# Shaping a nanobody against a CdiI immunity protein domain

The starting design was a 113-residue nanobody modelled against a CdiI immunity protein domain-containing protein from Gammaproteobacteria. It met a largely helical surface with all three CDR loops and part of its framework. All structures and outcomes here are computational predictions, not laboratory measurements.

Target: MTEMKLKYPESEVDFDVSPAYFIGGFDVYDREETLEVHLNTFDPNNEDEFKKIFEECFFNTRKIDALTVDHKVELVRVLKSALDKSDYDFNKILLDDHDECFYMPSEWNIVDPRCFFENIYSLINKRWK

Starting nanobody: QVQLVESGGGLVQPGRSLRLSCAASGYSISKYPAAWYRQAPGKQRELVASIISDGTPKYADSVKGRFTISRDNGKNTVYLQMNSLKPEDTAVYYCNVDFGEYWGQGTQVTVSS

Modelled complex:
């Protein structure tokens, strides 16, 4: 009997995610006048400011509203697993990816990529507790 | 089905005040960010003020201390209080919701002697 694999909500696609899952709401490709302008008014290195914009761009979205408890448990596990690896390259996740059309806000200078994801980890544990 | 309707624009003398309203229908604005943009003739449309769901506002430097964005979730309406108006504030003012997912058609503000 094959173990049932977790799927995306209402999908047959396997829920195989990485820490990059948490930053998709910050992708400003083709939304430079609106999303990017808004995001550039927030400082991602300030914990209180980041909490507010992470609420708007991650928690308070239809994508996240569709997740089950099992999905949230898996997301926490994936991020913790990456954080537990001292050599995990969080900076690579934040780089612009011209092939996939992924771009972080132009004014965002994330000083410490690992700390940025540690803050995300704290936020998801508090919010989904 | 979703509509945003701006109102409250007009012709005013420098130093006076106007209050813009953006009434939403077909969509609840309480959970989403809202913003006011403006576009002067021959210029790019620019962000004037934004407000996120917890009420935190942000302002363009050119309007800080003079303009106040607010929201009334019970009336499903976003406001822009514009005080100490200057000729440089002359523009069409647009509201939007959800980082530009929905836009109004705009209301003209003209500040002139």
């Amino acid at each position: 009997m094959t173990e049932m694999k977790l799927k995306y909500p209402e999908s047959e696609v396997d829920f195989d995610v990485s820490p990059a899952y948490f930053i998709g709401g910050f992708d400003v490709y083709d939304r430079e006048e609106t999303l990017e302008v808004h995001l550039n008014t927030f400082d991602p290195n300030n914990e209180d400011e980041f909490k507010k914009i992470f609420e708007e761009c991650f928690f308070n979205t239809r994508k996240i509203d569709a997740l089950t408890v099992d999905h949230k448990v898996e997301l926490v596990r994936v991020l913790k697993s990456a954080l537990d690896k001292s050599d995990y390259d969080f900076n690579k996740i934040l780089l612009d990816d011209h092939d996939e059309c992924f771009y972080m806000p132009s004014e965002w200078n994330i000083v410490d990529p690992r700390c940025f994801f540690e803050n995300i980890y704290s936020l998801i544990n508090k919010r989904w507790k | 089905q979703v509509q945003l309707v701006e109102s409250g624009g007009g012709l005013v003398q420098p130093g006076r005040s106007l209050r813009l309203s953006c009434a939403a229908s077909g969509y609840s604005i309480s959970k989403y960010p809202a913003a006011w943009y403006r576009q002067a003739p021959g210029k790019q449309r620019e962000l004037v003020a934004s407000i996120i769901s917890d009420g935190t506002p942000k302002y363009a430097d050119s309007v800080k201390g003079r303009f106040t964005i607010s929201r009334d979730n019970g009336k499903n309406t976003v406001y822009l209080q514009m005080n100490s108006l200057k000729p440089e504030d002359t523009a069409v003012y647009y509201c939007n919701v959800d980082f530009g997912e929905y836009w109004g058609q705009g209301t003209q503000v003209t500040v002139s002697s």

Residues are numbered sequentially along each chain, not by an antibody scheme. In CDR3, F99 rested against target L35, H38 and C57. In CDR2, I52 lay across target F42, K52 and E56, while K31 of CDR1 formed a salt bridge with target D65. From the framework, Y37 and R45 engaged target E33, L47 covered target V37, and W103 met target T34.

## CDR1 and CDR2 around target E56

The S53Y variant was predicted to bind far more weakly than the start. The CDR2 serine had hydrogen-bonded to target E56, whereas the tyrosine variant had no reliable placement on the target. The bulky ring probably could not fit where a short hydroxyl had served.

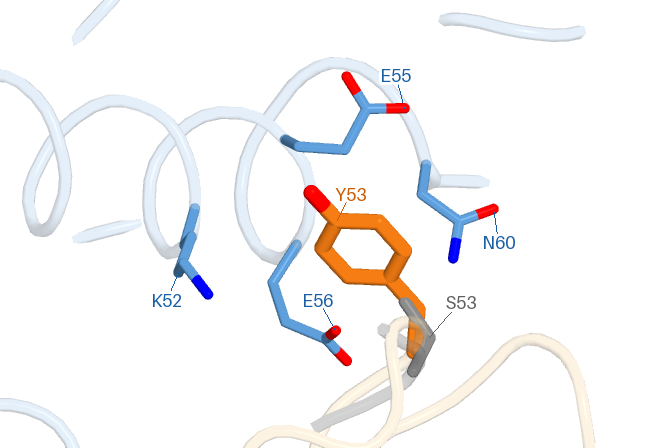
Binder S53Y beside target K52, E55, E56 and N60, with the old side chain gray, the new one orange and target residues blue. Only one of the repeated predictions is pictured each time, with dashes for its possible hydrogen bonds; the discussion ignores those that don't recur across predictions.

P33Y/I52T was predicted to diminish binding greatly. Binder P33 had only grazed target E56, while I52 had supplied a broad nonpolar contact. With one enlarged and the other made smaller and more polar, no convincing complex emerged, and either mutation could have been responsible.

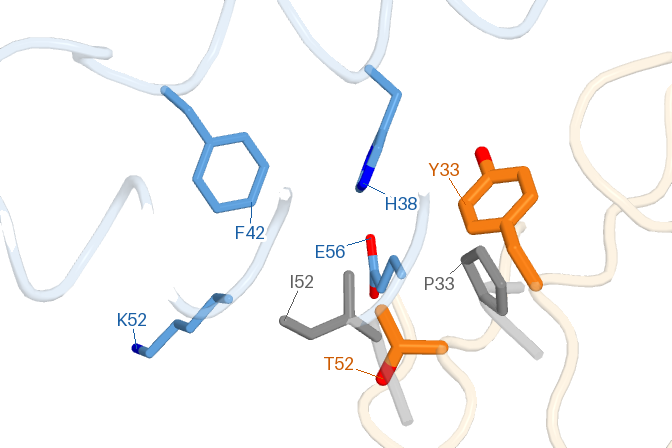
Binder P33Y and I52T with target H38, F42, K52 and E56.

## The flanks of CDR3

D98N was predicted to be beneficial and became the running best. The binder's aspartate had brushed target R31, and the asparagine brushed both R31 and R62. Elsewhere, binder E101 gained a salt bridge to target R62, while binder P33 and R45 settled against target E56 and E33, respectively. Removing one negative charge may have let the nearby glutamate pair with the arginine, an indirect benefit.

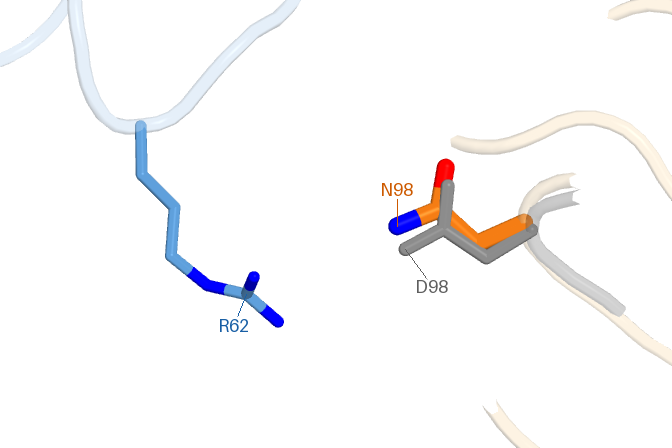
Binder D98N near target R62.

For S50K/G100R, the prediction was much weaker binding. Binder S50 in CDR2 and G100 in CDR3 had sat just within reach of target H38 and T34, respectively. Long, positively charged replacements left the binding mode unresolved, perhaps because one or both positions lacked room.

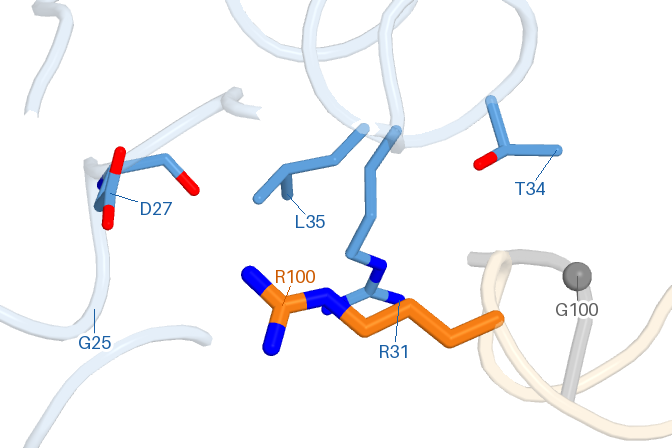
Binder G100R, laid onto the earlier design's pose, with target G25, D27, R31, T34 and L35.

## Facing target H38 and K52

P33I/T56E was predicted to boost binding, and both mutations were carried forward. Proline had leaned on target E56; isoleucine instead lay against target H38 and made a backbone hydrogen bond to target E56, plausibly using the amide hydrogen that proline lacks. The binder's new E56 turned a hydrogen bond with target K52 into a salt bridge. Binder Y37, S53 and F99 also gained contacts, although binder K58 lost its salt bridge to target E49. Neither mutation could be credited alone.

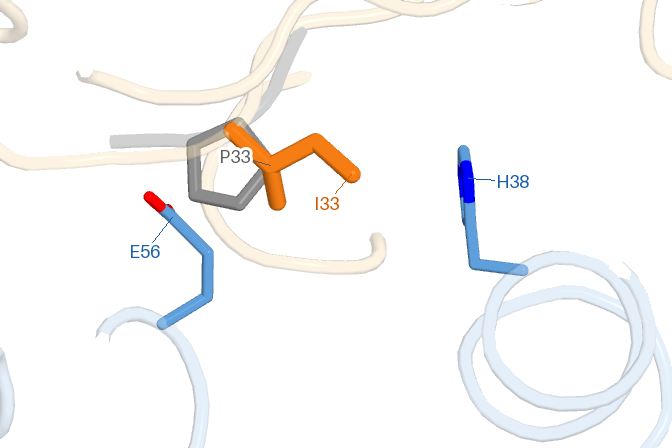
Binder P33I with target H38 and E56.

With D54S, the nanobody was predicted to bind more tightly, giving a new running best. This CDR2 position merely exchanged a glancing contact with target K52 for one with target E56, so the contacts did not explain the gain. Less repulsion from that glutamate was one possibility.

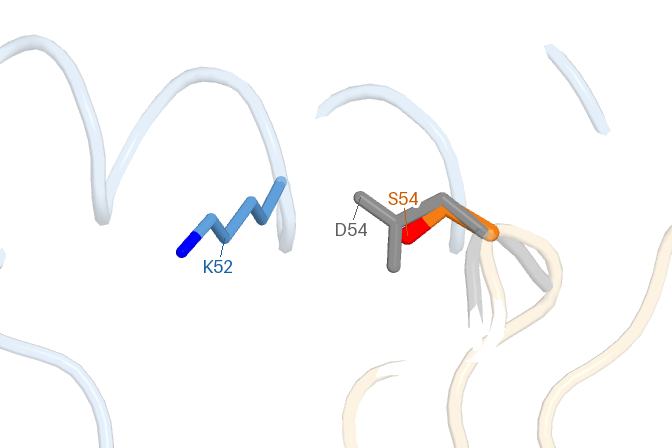
Binder D54S near target K52.

## The CDR3 aromatic site and the edge of CDR1

Y27F/F99W was predicted to be strongly deleterious. Binder Y27 had scarcely reached target R62, but F99 had been nestled among target L35, H38, I53, E56 and C57, with backbone hydrogen bonds to target R31 and T34. The variant could not be placed reliably. Crowding by the larger indole seemed a likely cause, though loss of the tyrosine hydroxyl was not tested separately.

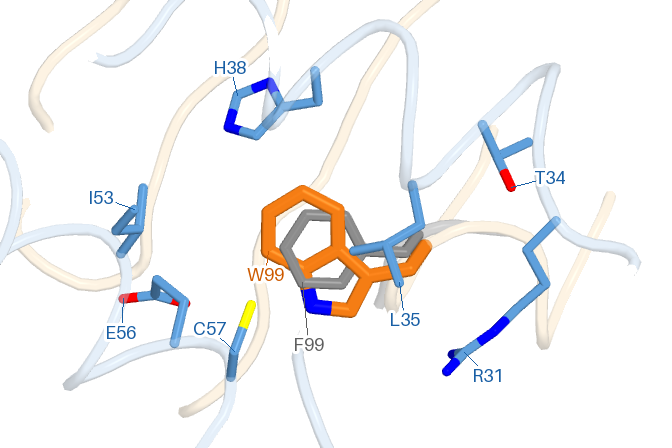
Binder F99W among target R31, T34, L35, H38, I53, E56 and C57.

K31S/F99E was predicted to diminish binding sharply, and no well-defined complex remained. Binder K31 had contacted target N60 and paired with target D65, a charge interaction serine cannot make. Glutamate at binder position 99 would also put a charge into a partly nonpolar site beside target E56. Both changes may have contributed.

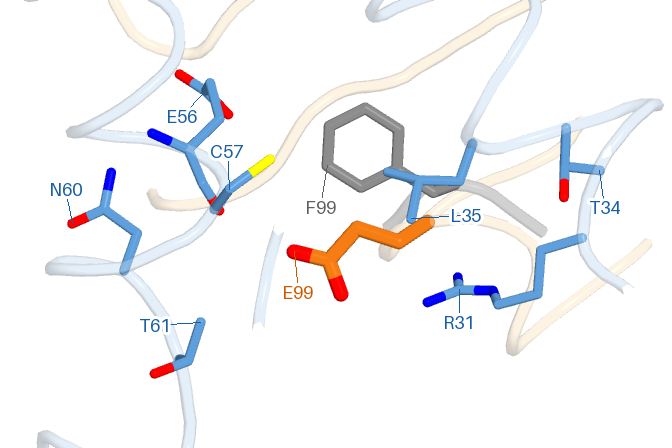
Binder F99E, laid onto the earlier design's pose, with target R31, T34, L35, E56, C57, N60 and T61.

## The patch formed by target H38, F42, K52 and E56

The I33A/I52T variant was predicted to bind far more weakly. The binder's I33 had covered target H38, and its I52 had lain along target K52 and E56. Shortening both left the nanobody without a dependable orientation, presumably through loss of nonpolar contact.

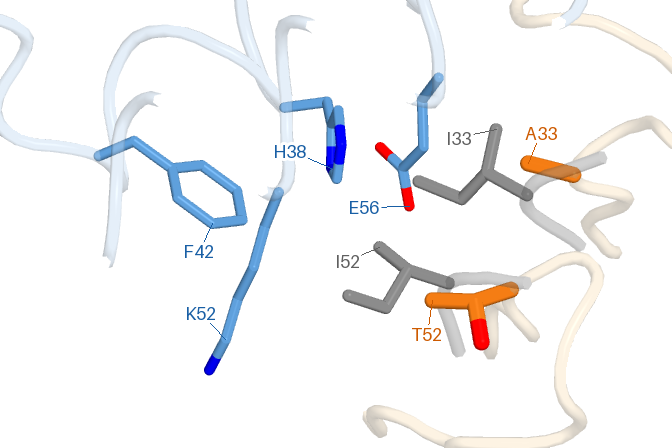
Binder I33A and I52T with target H38, F42, K52 and E56.

I33H was predicted to be highly deleterious. Where isoleucine had fitted against target H38, histidine yielded no trustworthy arrangement. Because histidine retains a backbone amide hydrogen, the ring's shape or polarity was the likelier problem.

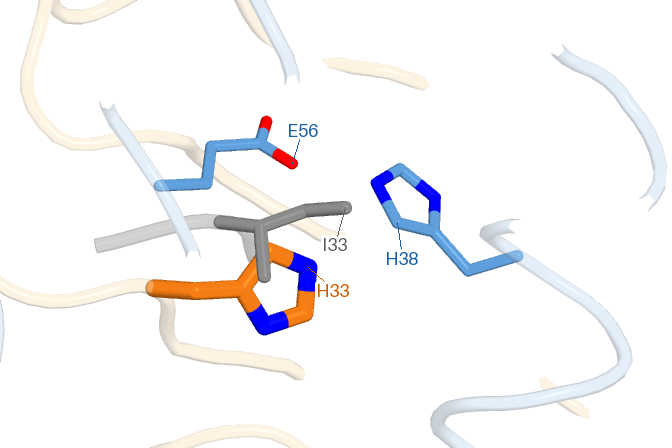
Binder I33H beside target H38 and E56.

On its own, I52T was predicted to diminish binding. The complex persisted, but threonine only skimmed target F42 and E56, giving up isoleucine's close fit against target K52 and E56. This loss was milder than that of I33A/I52T on the same background, suggesting that the alanine had added damage of its own.

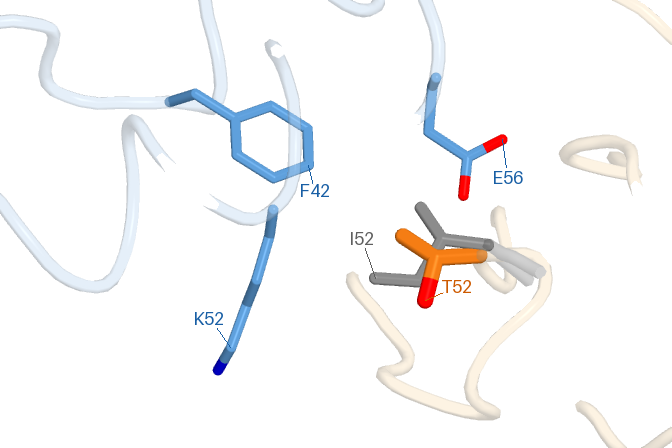
Binder I52T with target F42, K52 and E56.

I52L was predicted to boost binding and joined the running best. Leucine kept the contacts with target K52 and E56 and recovered the one with target F42, which isoleucine had made in the starting design. Binder Y37 also came to rest against target E33. Leucine is the same size as isoleucine but branches farther from the backbone, which apparently suited this patch.

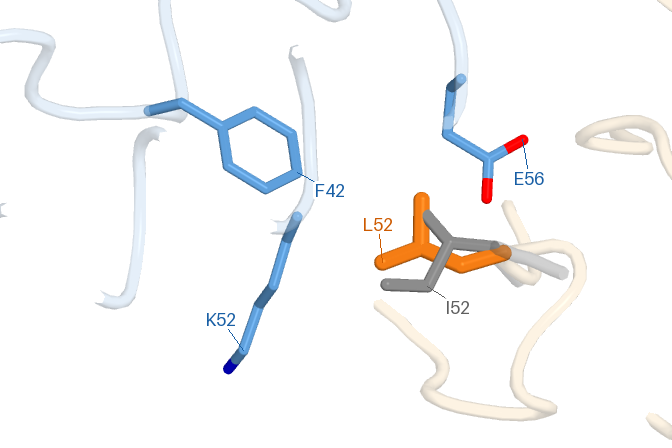
Binder I52L with target F42, K52 and E56.

Much weaker binding was predicted for L52H. Leucine had spanned target F42, K52 and E56, whereas the histidine variant had no clear binding mode. A flat, polar ring was probably a poor partner for the phenyl group and the hydrocarbon stems of the two charged residues.

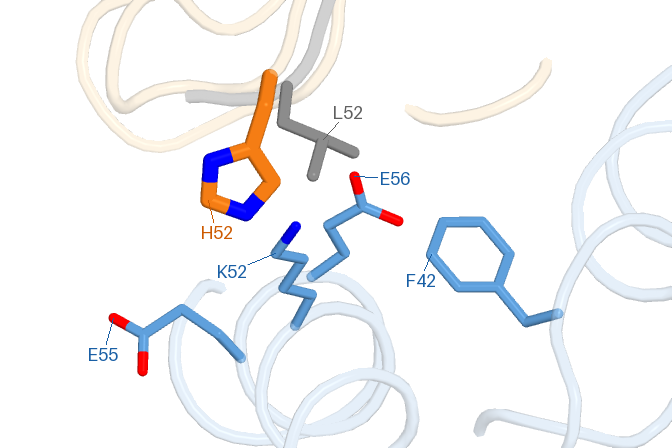
Binder L52H with target F42, K52, E55 and E56.

## Across CDR2 and CDR3

S50L/E101F was predicted to be strongly deleterious. Leucine made fuller contact with target H38 than serine had, but phenylalanine forfeited the salt bridge to target R62 and found no lasting partner. Binder Y37 and R45 also lost their close fit against target E33. The missing charge pair may have outweighed the added contact, though leucine could itself have shifted the interface.

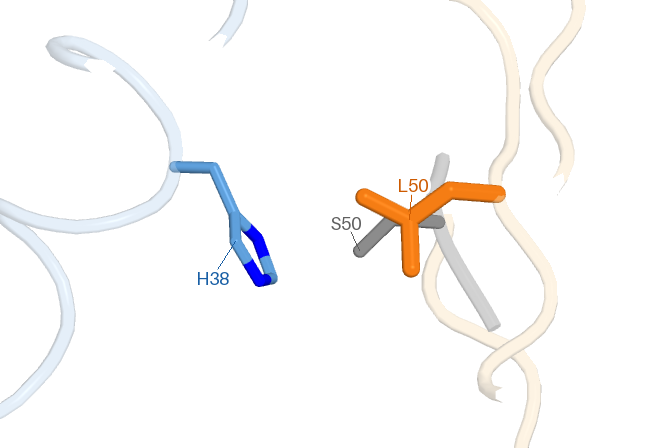
Binder S50L beside target H38.

E56T/N98L was predicted to diminish binding greatly, leaving the nanobody's position uncertain. Restoring threonine removed the charge that had paired with target K52, while leucine replaced a polar residue at the fringe of target R31. Earlier designs had docked with binder T56, so suspicion fell more on N98L, although it was not isolated.

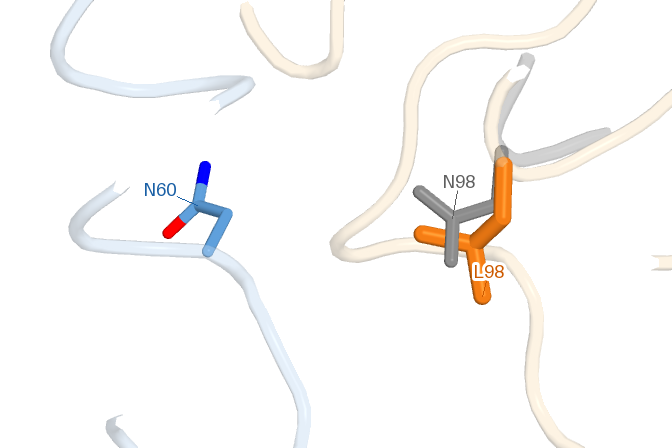
Binder N98L near target N60.

The L52R variant was predicted to bind far more weakly. Leucine's fit against target F42, K52 and E56 gave way to an unresolved complex. Arginine could in principle pair with that glutamate, but its length, and its charge beside the target's lysine, probably counted against it.

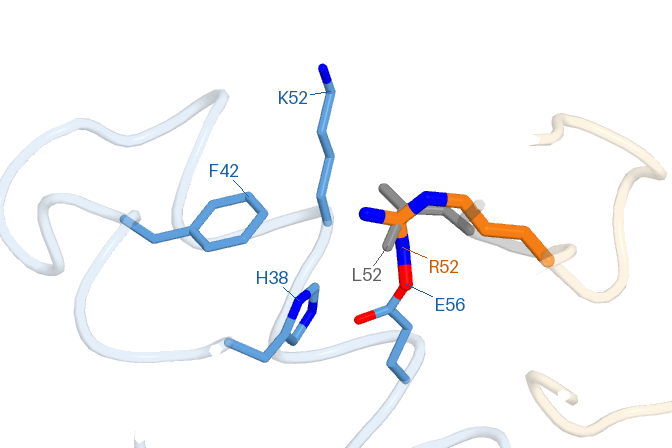
Binder L52R with target H38, F42, K52 and E56.

## The interface as a whole

The best design overall carried P33I/I52L/D54S/T56E/D98N. It was predicted to bind far more tightly than the start, and its interface was modelled with confidence.

Final nanobody: QVQLVESGGGLVQPGRSLRLSCAASGYSISKYIAAWYRQAPGKQRELVASILSSGEPKYADSVKGRFTISRDNGKNTVYLQMNSLKPEDTAVYYCNVNFGEYWGQGTQVTVSS

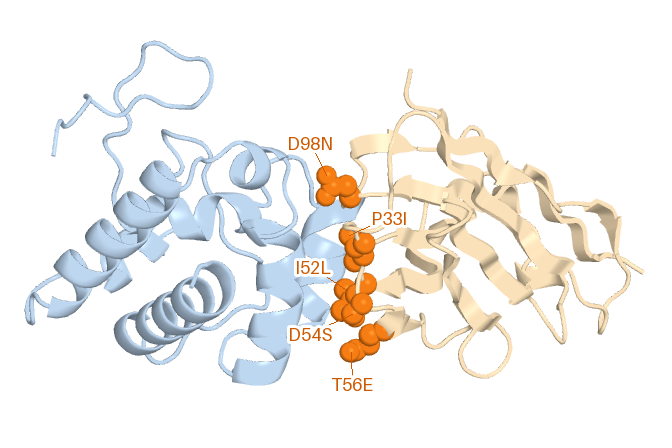
The whole final complex, with the target pale blue, the binder pale orange and side chains that differ from the start as orange spheres.

The predictions favored a nonpolar center on the binder: phenylalanine at 99 among target L35, H38, I53 and C57, isoleucine at 33 against target H38, and leucine at 52 reaching target F42. Around it they favored complementary charges, with binder K31, R45, E56 and E101 facing target D65, E33, K52 and R62, respectively. Small, neutral polar residues suited the neighboring binder positions, with S53 hydrogen-bonding to target E56 and N60, and S54 and N98 preferred over aspartate.

On the binder, the predictions argued against polar or charged residues at 52, histidine or alanine at 33, and a bulky ring at 53. Less certainly, because those mutations came in pairs, they also discouraged replacing F99, enlarging positions 50 and 100, making position 98 nonpolar, or giving up the surrounding salt bridges.